The target was the bacterial small ribosomal subunit protein bS20.

Target sequence: MANHKSALKRIRQSEKRTARNRHIRSTMRNLVKQVREAAGKKDGETAKNALDRAVPFINKAASKGVIHKATASRKISRLTKLVNELA

Starting minibinder sequence: SDAAMLEDFLRRLRAARDPVEFENVAYDILALLEDMAEDAGGDRRARRRVERSAERFKRVFERASDETFGARGEEYFAGVARSLAALERALAQ

Predicted structure:
Amino acid sequence: MANHKSALKRIRQSEKRTARNRHIRSTMRNLVKQVREAAGKKDGETAKNALDRAVPFINKAASKGVIHKATASRKISRLTKLVNELA
Amino acid sequence: SDAAMLEDFLRRLRAARDPVEFENVAYDILALLEDMAEDAGGDRRARRRVERSAERFKRVFERASDETFGARGEEYFAGVARSLAALERALAQ
């Protein structure tokens, strides 16, 4: 009996946290996509502007624990290299 | 290194007792595997090995996400751990 009530409370709390984290990941994915799309068009100015928006968000996602710091560093490094190759 | 990062993520995944943490670590692993497959480039055997491991892991992870981590959480963690242990051994080659 007590296990059912505790489980339902935990499921609801988990769902809220999961939804927030999935939103953060979706936003991050869209920002990364904007960098990659501009780079694919070889539009260096647009790619650089997109990178400038993406980097702070990626770091913020790491500080919130949504992605590991090593994952954030890797994403930033790979995107920065991609944009620098356009120069 | 990629192998060291994967090993760390596997340790964190096995230790996860919270579905939210489990999901976050799982996506860290998927992101790493995608990069490894891309980096394998022309080494088709290595690339295919990583891709197969990523597909297997994603399938297990998606099933775990659909079925709750309550009473069945340990079963899903064990299945995920076995799949990723095979990948870890493959990357050591």

All structures and binding outcomes described here were predicted by computation, and none was measured.

## Candidate 1: L32W/E38A

Per the model, L32W/E38A probably lowered affinity sharply relative to the starting design. In the binder's second helix, L32 had rested against the target's R74, while E38 had no regular partner. The variant could not be placed on the target with confidence. The bulky tryptophan may have fitted poorly, or the lost negative charge may have mattered near so many basic residues, but the two effects could not be separated.

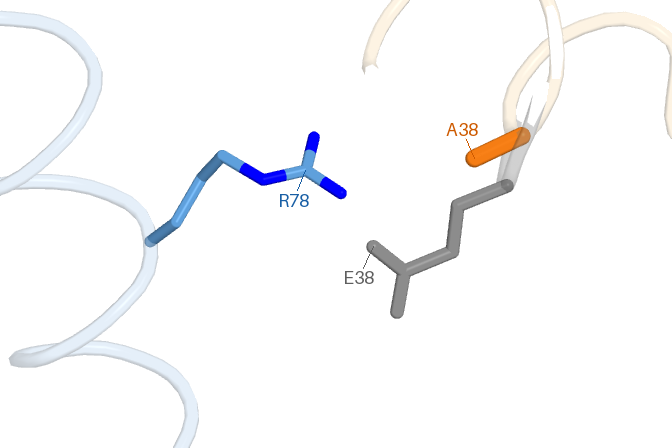
E38A near the target's R78, with the variant overlaid on the earlier pose; in all close-ups the old side chain is gray, the new one orange and target residues blue. In every panel, a dashed line is a polar contact in that particular model; only those that persist from model to model count as bonds in the text.

## Candidate 2: A31S/L32I

The pair A31S/L32I tended to leave predicted binding alone. In the second helix, A31 had only grazed the target's T71 and K75, and serine added a hydrogen bond to K75. However, I32 gave up leucine's contact with the target's R74, and the binder's D39 lost its salt bridge to that arginine. Gain and loss may have cancelled, and the starting design was kept.

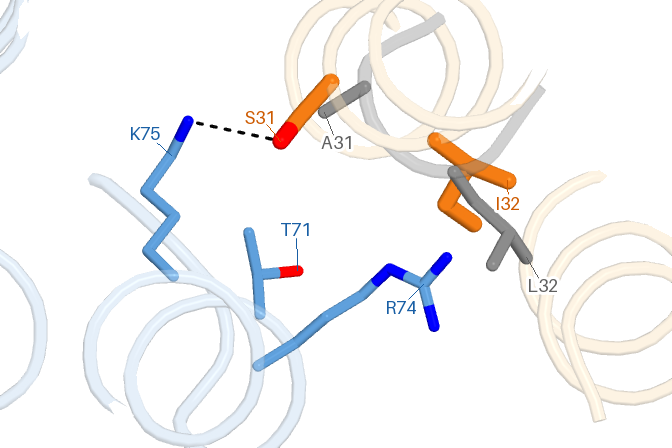
A31S/L32I with the target's T71, R74 and K75.

## Candidate 3: E23D/L32I

Modelling E23D/L32I suggested poorer binding. The shorter aspartate, in the second helix, kept salt bridges to the target's R22 and R25 but lay against T18 instead of along those arginines. I32 again missed the target's R74, although the binder's Y27 gained contact with R22. Weaker packing at both substituted sites may explain the decline, and the pair was dropped.

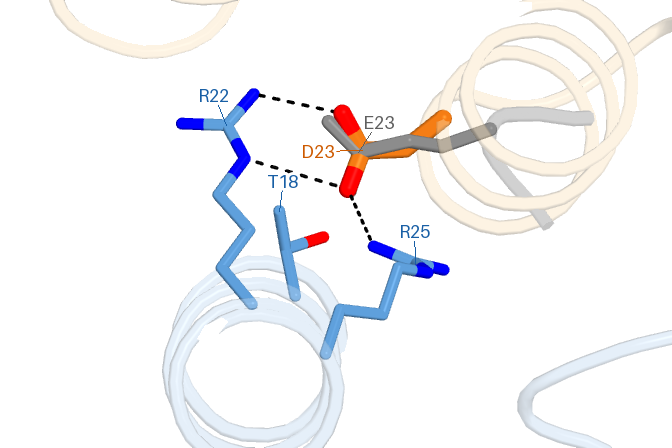
E23D with the target's T18, R22 and R25.

## Candidate 4: A31Y

According to the model, A31Y probably raised affinity. Where alanine had scarcely reached the target's T71 and K75, tyrosine extended from the second helix to lie against both, and against M28 and I67 as well. Its ring presumably covered nonpolar surface that a methyl group had left exposed. This candidate became the best design so far.

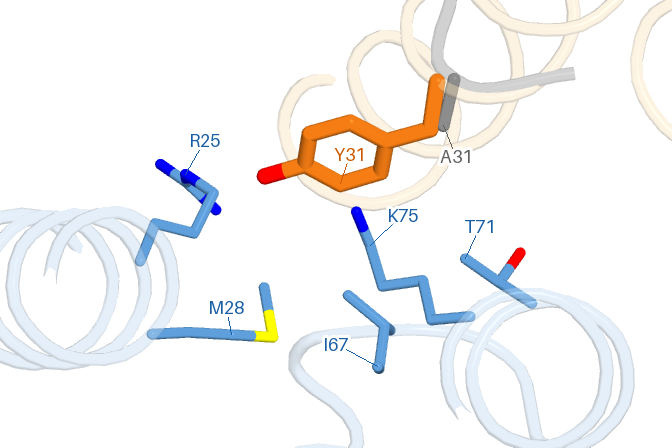
A31Y with the target's R25, M28, I67, T71 and K75.

## Candidate 5: E23A/D35E

With E23A/D35E, predicted binding stayed about level with the A31Y design. Alanine removed the salt bridges to the target's R22 and R25, and the binder's V20 lost touch with the target's S14. Further along the second helix, the longer E35 kept aspartate's bridges to the target's R74 and R78 and added one to K75. This may have offset the losses, but the pair was not retained.

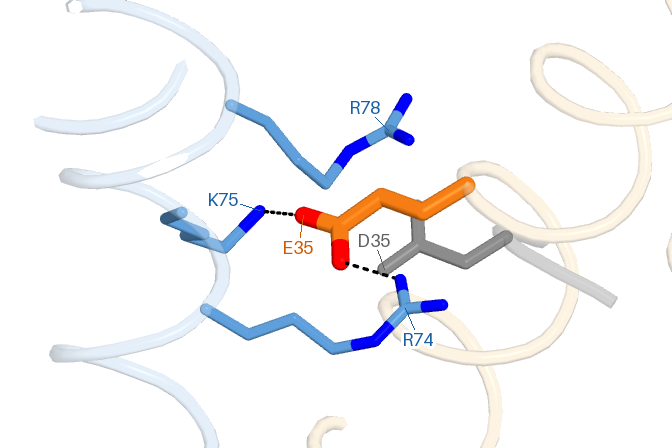
D35E with the target's R74, K75 and R78.

## Candidate 6: D66R

Modelling D66R suggested unchanged binding. Neither residue at this third-helix position engaged the target, which probably explains why reversing the charge mattered so little. The binder's D35 no longer lay against the target's R74, at no evident cost.

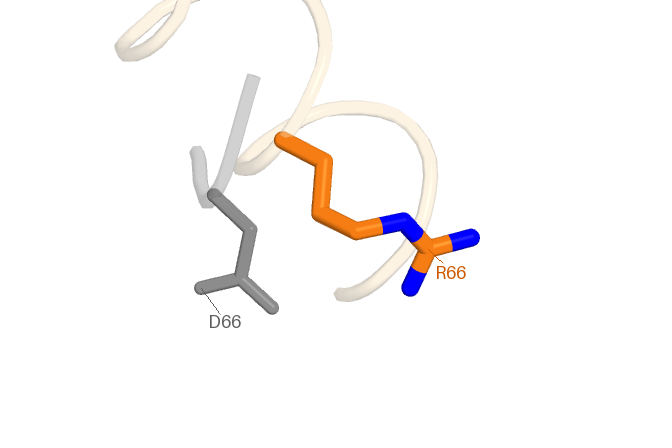
D66R, with the old binder overlaid on the new pose and no target residue close enough to draw.

## Candidate 7: F69M

Per the model, F69M probably did not alter affinity. Phenylalanine, in the third helix, had made no lasting contact, whereas the flexible methionine reached the target's T18. Meanwhile the binder's N24 lost a hydrogen bond to the target's N21. The exchange brought no net advantage, and F69 stayed.

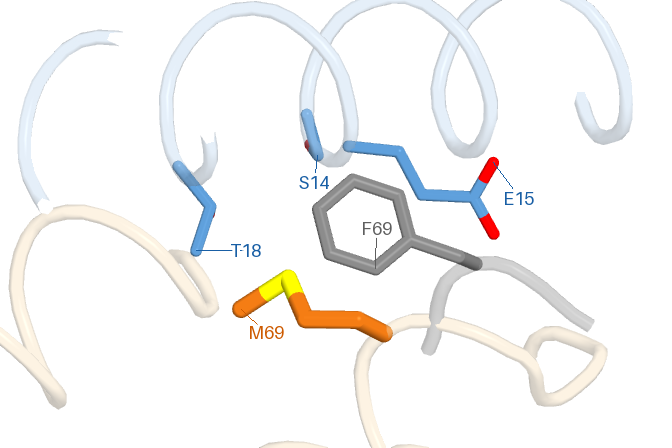
F69M with the target's S14, E15 and T18, the old binder overlaid on the new pose.

## Candidate 8: E74D

The substitution E74D tended to leave computed binding as it was. It shortened an acidic side chain in the binder's fourth helix, away from the target, while preserving its charge. The binder's D35 again ceased to rest against the target's R74, with little apparent consequence.

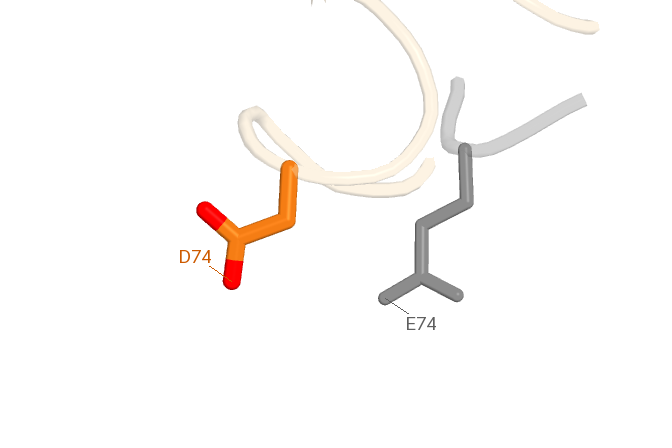
E74D, with the old binder overlaid on the new pose and no target residue within drawing range.

## Candidate 9: T68V

The prediction for T68V was essentially unchanged binding. Valine replaced a hydroxyl with a methyl group in the third helix, where neither side chain held on to the target. The binder's D28 lost contact with the target's I67, and A31Y remained the only substitution carried forward.

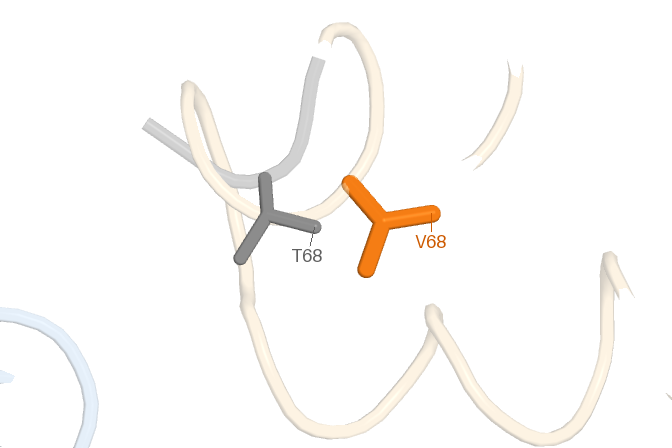
T68V, with the old binder overlaid on the new pose and no target residue near enough to show.

## Candidate 10: F69L

In the model, F69L probably made no difference to affinity. Unlike phenylalanine, leucine leaned from the third helix onto the target's E15. As with methionine, a peripheral nonpolar contact with a polar residue seemed to be worth little.

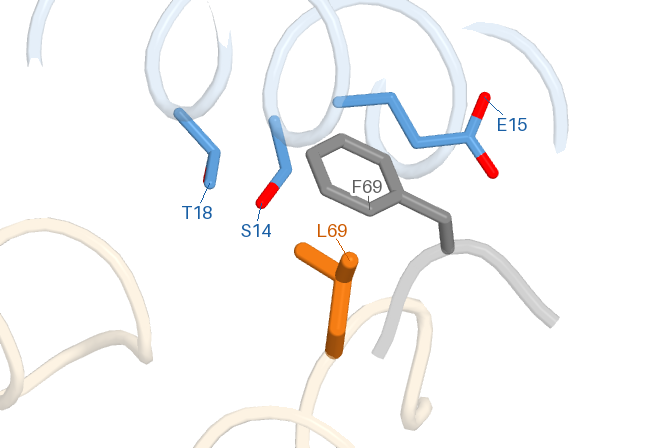
F69L with the target's S14, E15 and T18, the old binder overlaid on the new pose.

## Candidate 11: Y31D/T68K

The pair Y31D/T68K tended to match the best design so far in predicted binding. Aspartate gave up tyrosine's contacts with the target's M28 and I67, stayed against T71 and K75, and formed salt bridges to R29 and K75. K68, like threonine, found no partner, while the binder's E23 and D35 lost packing against the target's R25 and R74, respectively. Charge pairing at position 31 apparently could stand in for nonpolar burial, but without a gain Y31 was kept.

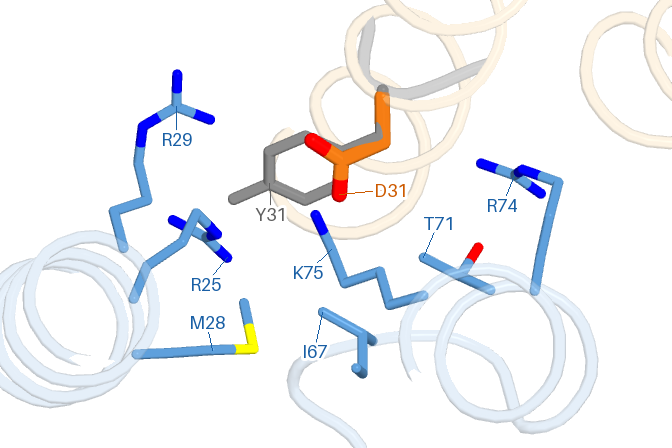
Y31D with the target's R25, M28, R29, I67, T71, R74 and K75.

## Candidate 12: Y27F

Modelling Y27F pointed to similar binding. Both rings lay against the target's R25 from the second helix, suggesting that the aromatic face supplied the contact and the hydroxyl was dispensable. The binder's V20 slipped away from the target's S14, and tyrosine was retained.

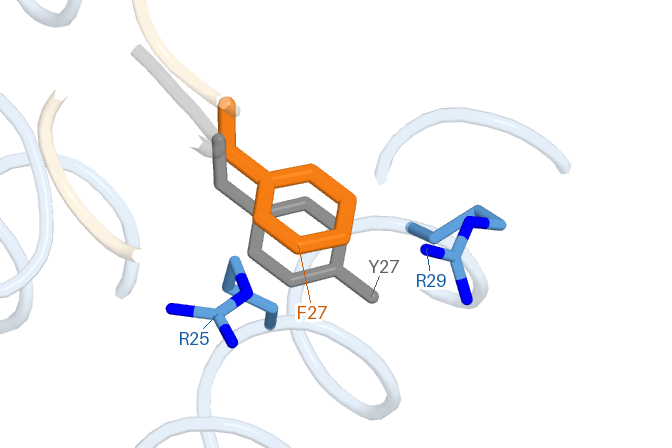
Y27F with the target's R25 and R29.

## Candidate 13: F69T

Per the model, F69T probably left affinity where it was. The small, polar threonine made no regular contact with the target, just as phenylalanine had made none. Taken with methionine and leucine, this suggested that the third-helix position was permissive in this design.

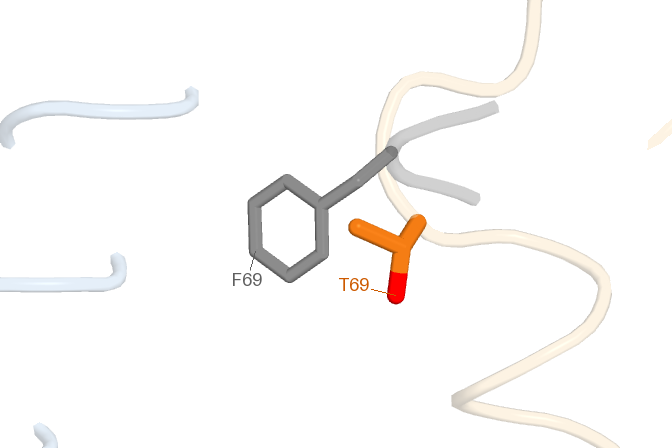
F69T, with the old binder overlaid on the new pose and no target residue close enough to draw.

## Candidate 14: N24L/E74M

The combination N24L/E74M tended to worsen predicted binding greatly. From the second helix, N24 had hydrogen-bonded to the target's N21, R25 and G65 backbone while resting against V66. Leucine touched N21 and V66 but could form none of those bonds. Because the binder's position 74 stayed clear of the target and had tolerated aspartate, the loss of this polar network was the likelier cause, although N24L was not tested alone. The pair was discarded.

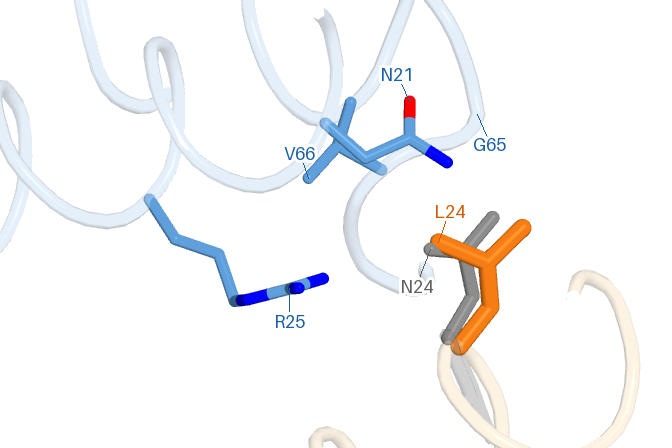
N24L with the target's N21, R25, G65 and V66.

## Candidate 15: D8E/R11E

Modelling D8E/R11E indicated little change in binding. Both first-helix positions lacked target partners before and after, and the binder's D35 lost its packing against the target's R74. Making the binder more negative was evidently not enough here, despite the target's basic character.

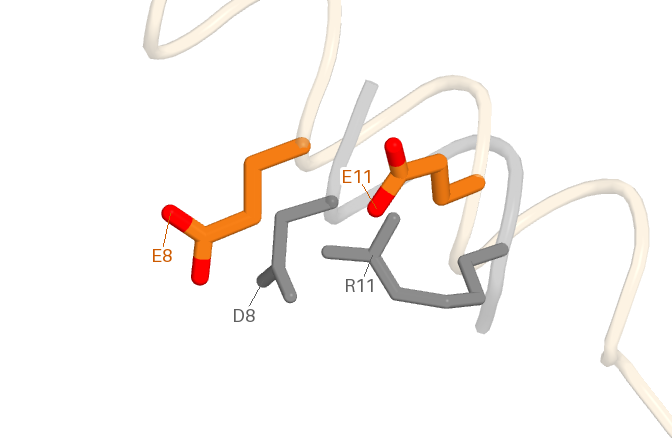
D8E/R11E, with no target residue near enough to show.

## Candidate 16: E74K

According to the model, E74K probably did not affect affinity. Lysine, like glutamate, stayed out of contact on the fourth helix. Tolerance of either charge at this binder position further implicated N24L in the outcome of candidate 14.

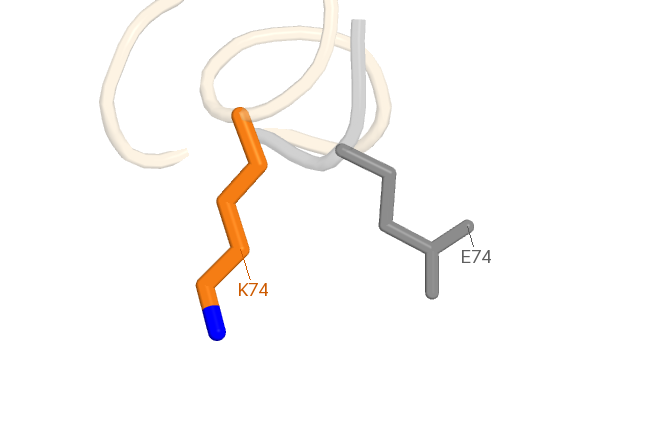
E74K, with the old binder overlaid on the new pose and no target residue within drawing range.

## Candidate 17: M36E/E88M

The pair M36E/E88M tended to improve predicted binding greatly. Neither position, in the second and fourth helices respectively, engaged the target before or after. The changes appeared elsewhere: the backbone of the binder's loop residue R17 hydrogen-bonded to the target's R10, and the binder's P19 settled against the target's R10 and S14, while V20 left S14. The substitutions may have adjusted how the binder's helices sat together, but the contacts did not reveal a mechanism or which one mattered. Both joined A31Y in the best design so far.

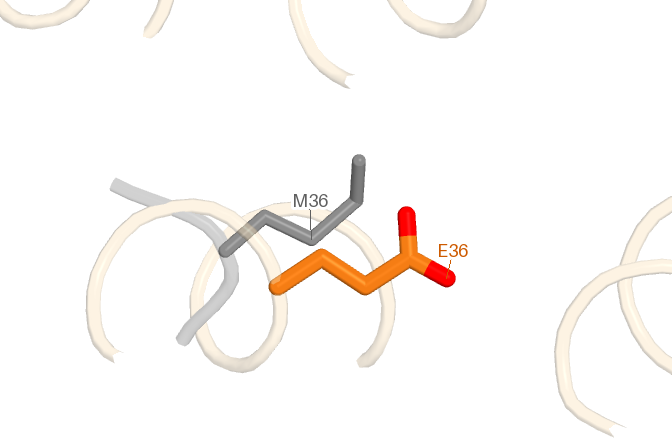
M36E, with no target residue close enough to draw.

## Candidate 18: R12S

Modelling R12S suggested binding comparable to the best design so far. The first-helix arginine had only brushed the target's H68, and serine fell short of it. So marginal a contact had probably contributed little, and the substitution was not adopted.

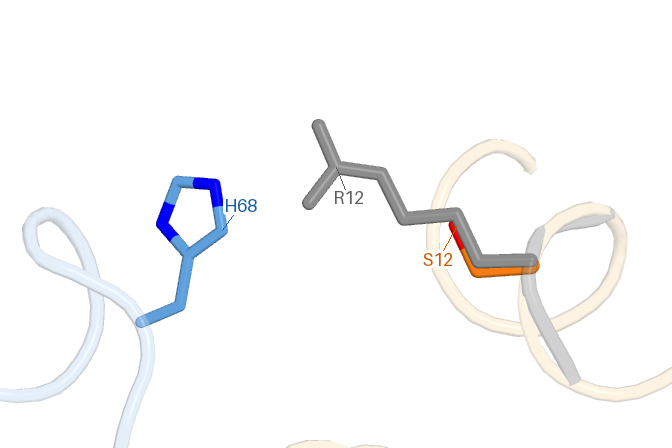
R12S with the target's H68.

## Candidate 19: F9E/Y27K

Per the model, F9E/Y27K probably lowered affinity by a large margin. Glutamate abolished the first-helix ring contact with the target's H68, and K27 hydrogen-bonded to T18 where tyrosine had lain against R25. The binder shifted: its R17 and P19 lost the target's R10, its D18 switched from the target's R17 to R10, and its V20 met R10 and I11. Losing both aromatic contacts, perhaps with repulsion between lysine and the target's arginines, plausibly displaced it, though neither substitution could be blamed alone. The pair was rejected.

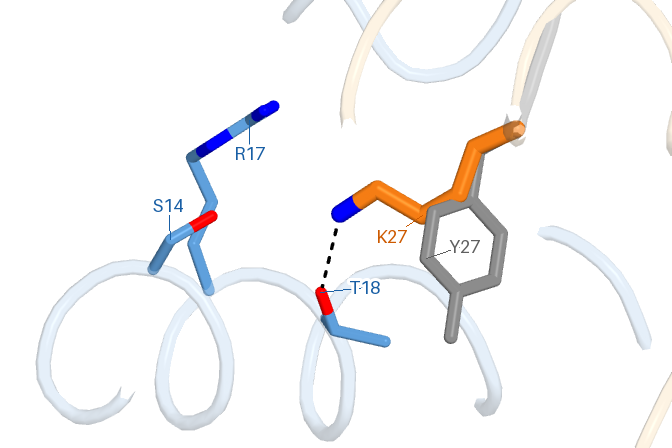
Y27K with the target's S14, R17 and T18, the old binder overlaid on the new pose.

## What the predictions favored

The best design overall was candidate 17, carrying A31Y/M36E/E88M. It was predicted to bind far better than the starting design, with a confidently modelled interface.

Final sequence: SDAAMLEDFLRRLRAARDPVEFENVAYDILYLLEDEAEDAGGDRRARRRVERSAERFKRVFERASDETFGARGEEYFAGVARSLAALMRALAQ

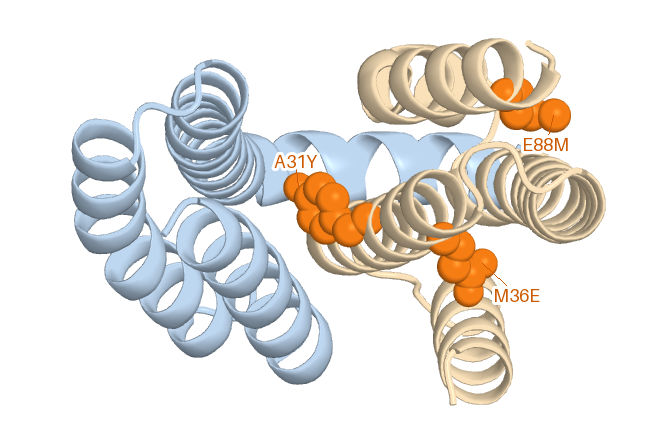
The final complex, with the target pale blue, the binder pale orange and side chains that differ from the start shown as orange spheres.

The binder's second helix carried most of the interface, and the predictions favored acidic side chains facing the target's arginines. E23 paired with R22 and R25, while D35, E38 and D39 converged on R78, with D35 also reaching R74 and E38 reaching R36. Between these charged patches, the binder's N24 hydrogen-bonded to N21, R25 and the G65 backbone, and its D28 to T71 and the H68 backbone. The binder's residues 17 to 20, with T68, F69, R72 and Y76, extended the interface along the target's first helix.

The models also favored rings at binder positions 9 and 27, against the target's H68 and R25, with either tyrosine or phenylalanine serving at 27. Position 31 did better with tyrosine than alanine, and aspartate appeared a workable alternative. Leucine at 32 maintained a contact with the target's R74 that isoleucine lost.

The changes to avoid, each seen only within a pair, were a nonpolar replacement for N24, charged replacements for the rings at 9 and 27, tryptophan at 32 with loss of E38, and shortening E23 alongside L32I. Most substitutions away from the interface were neutral, but M36E/E88M was worth preserving, since the predictions favored it strongly even without a direct contact.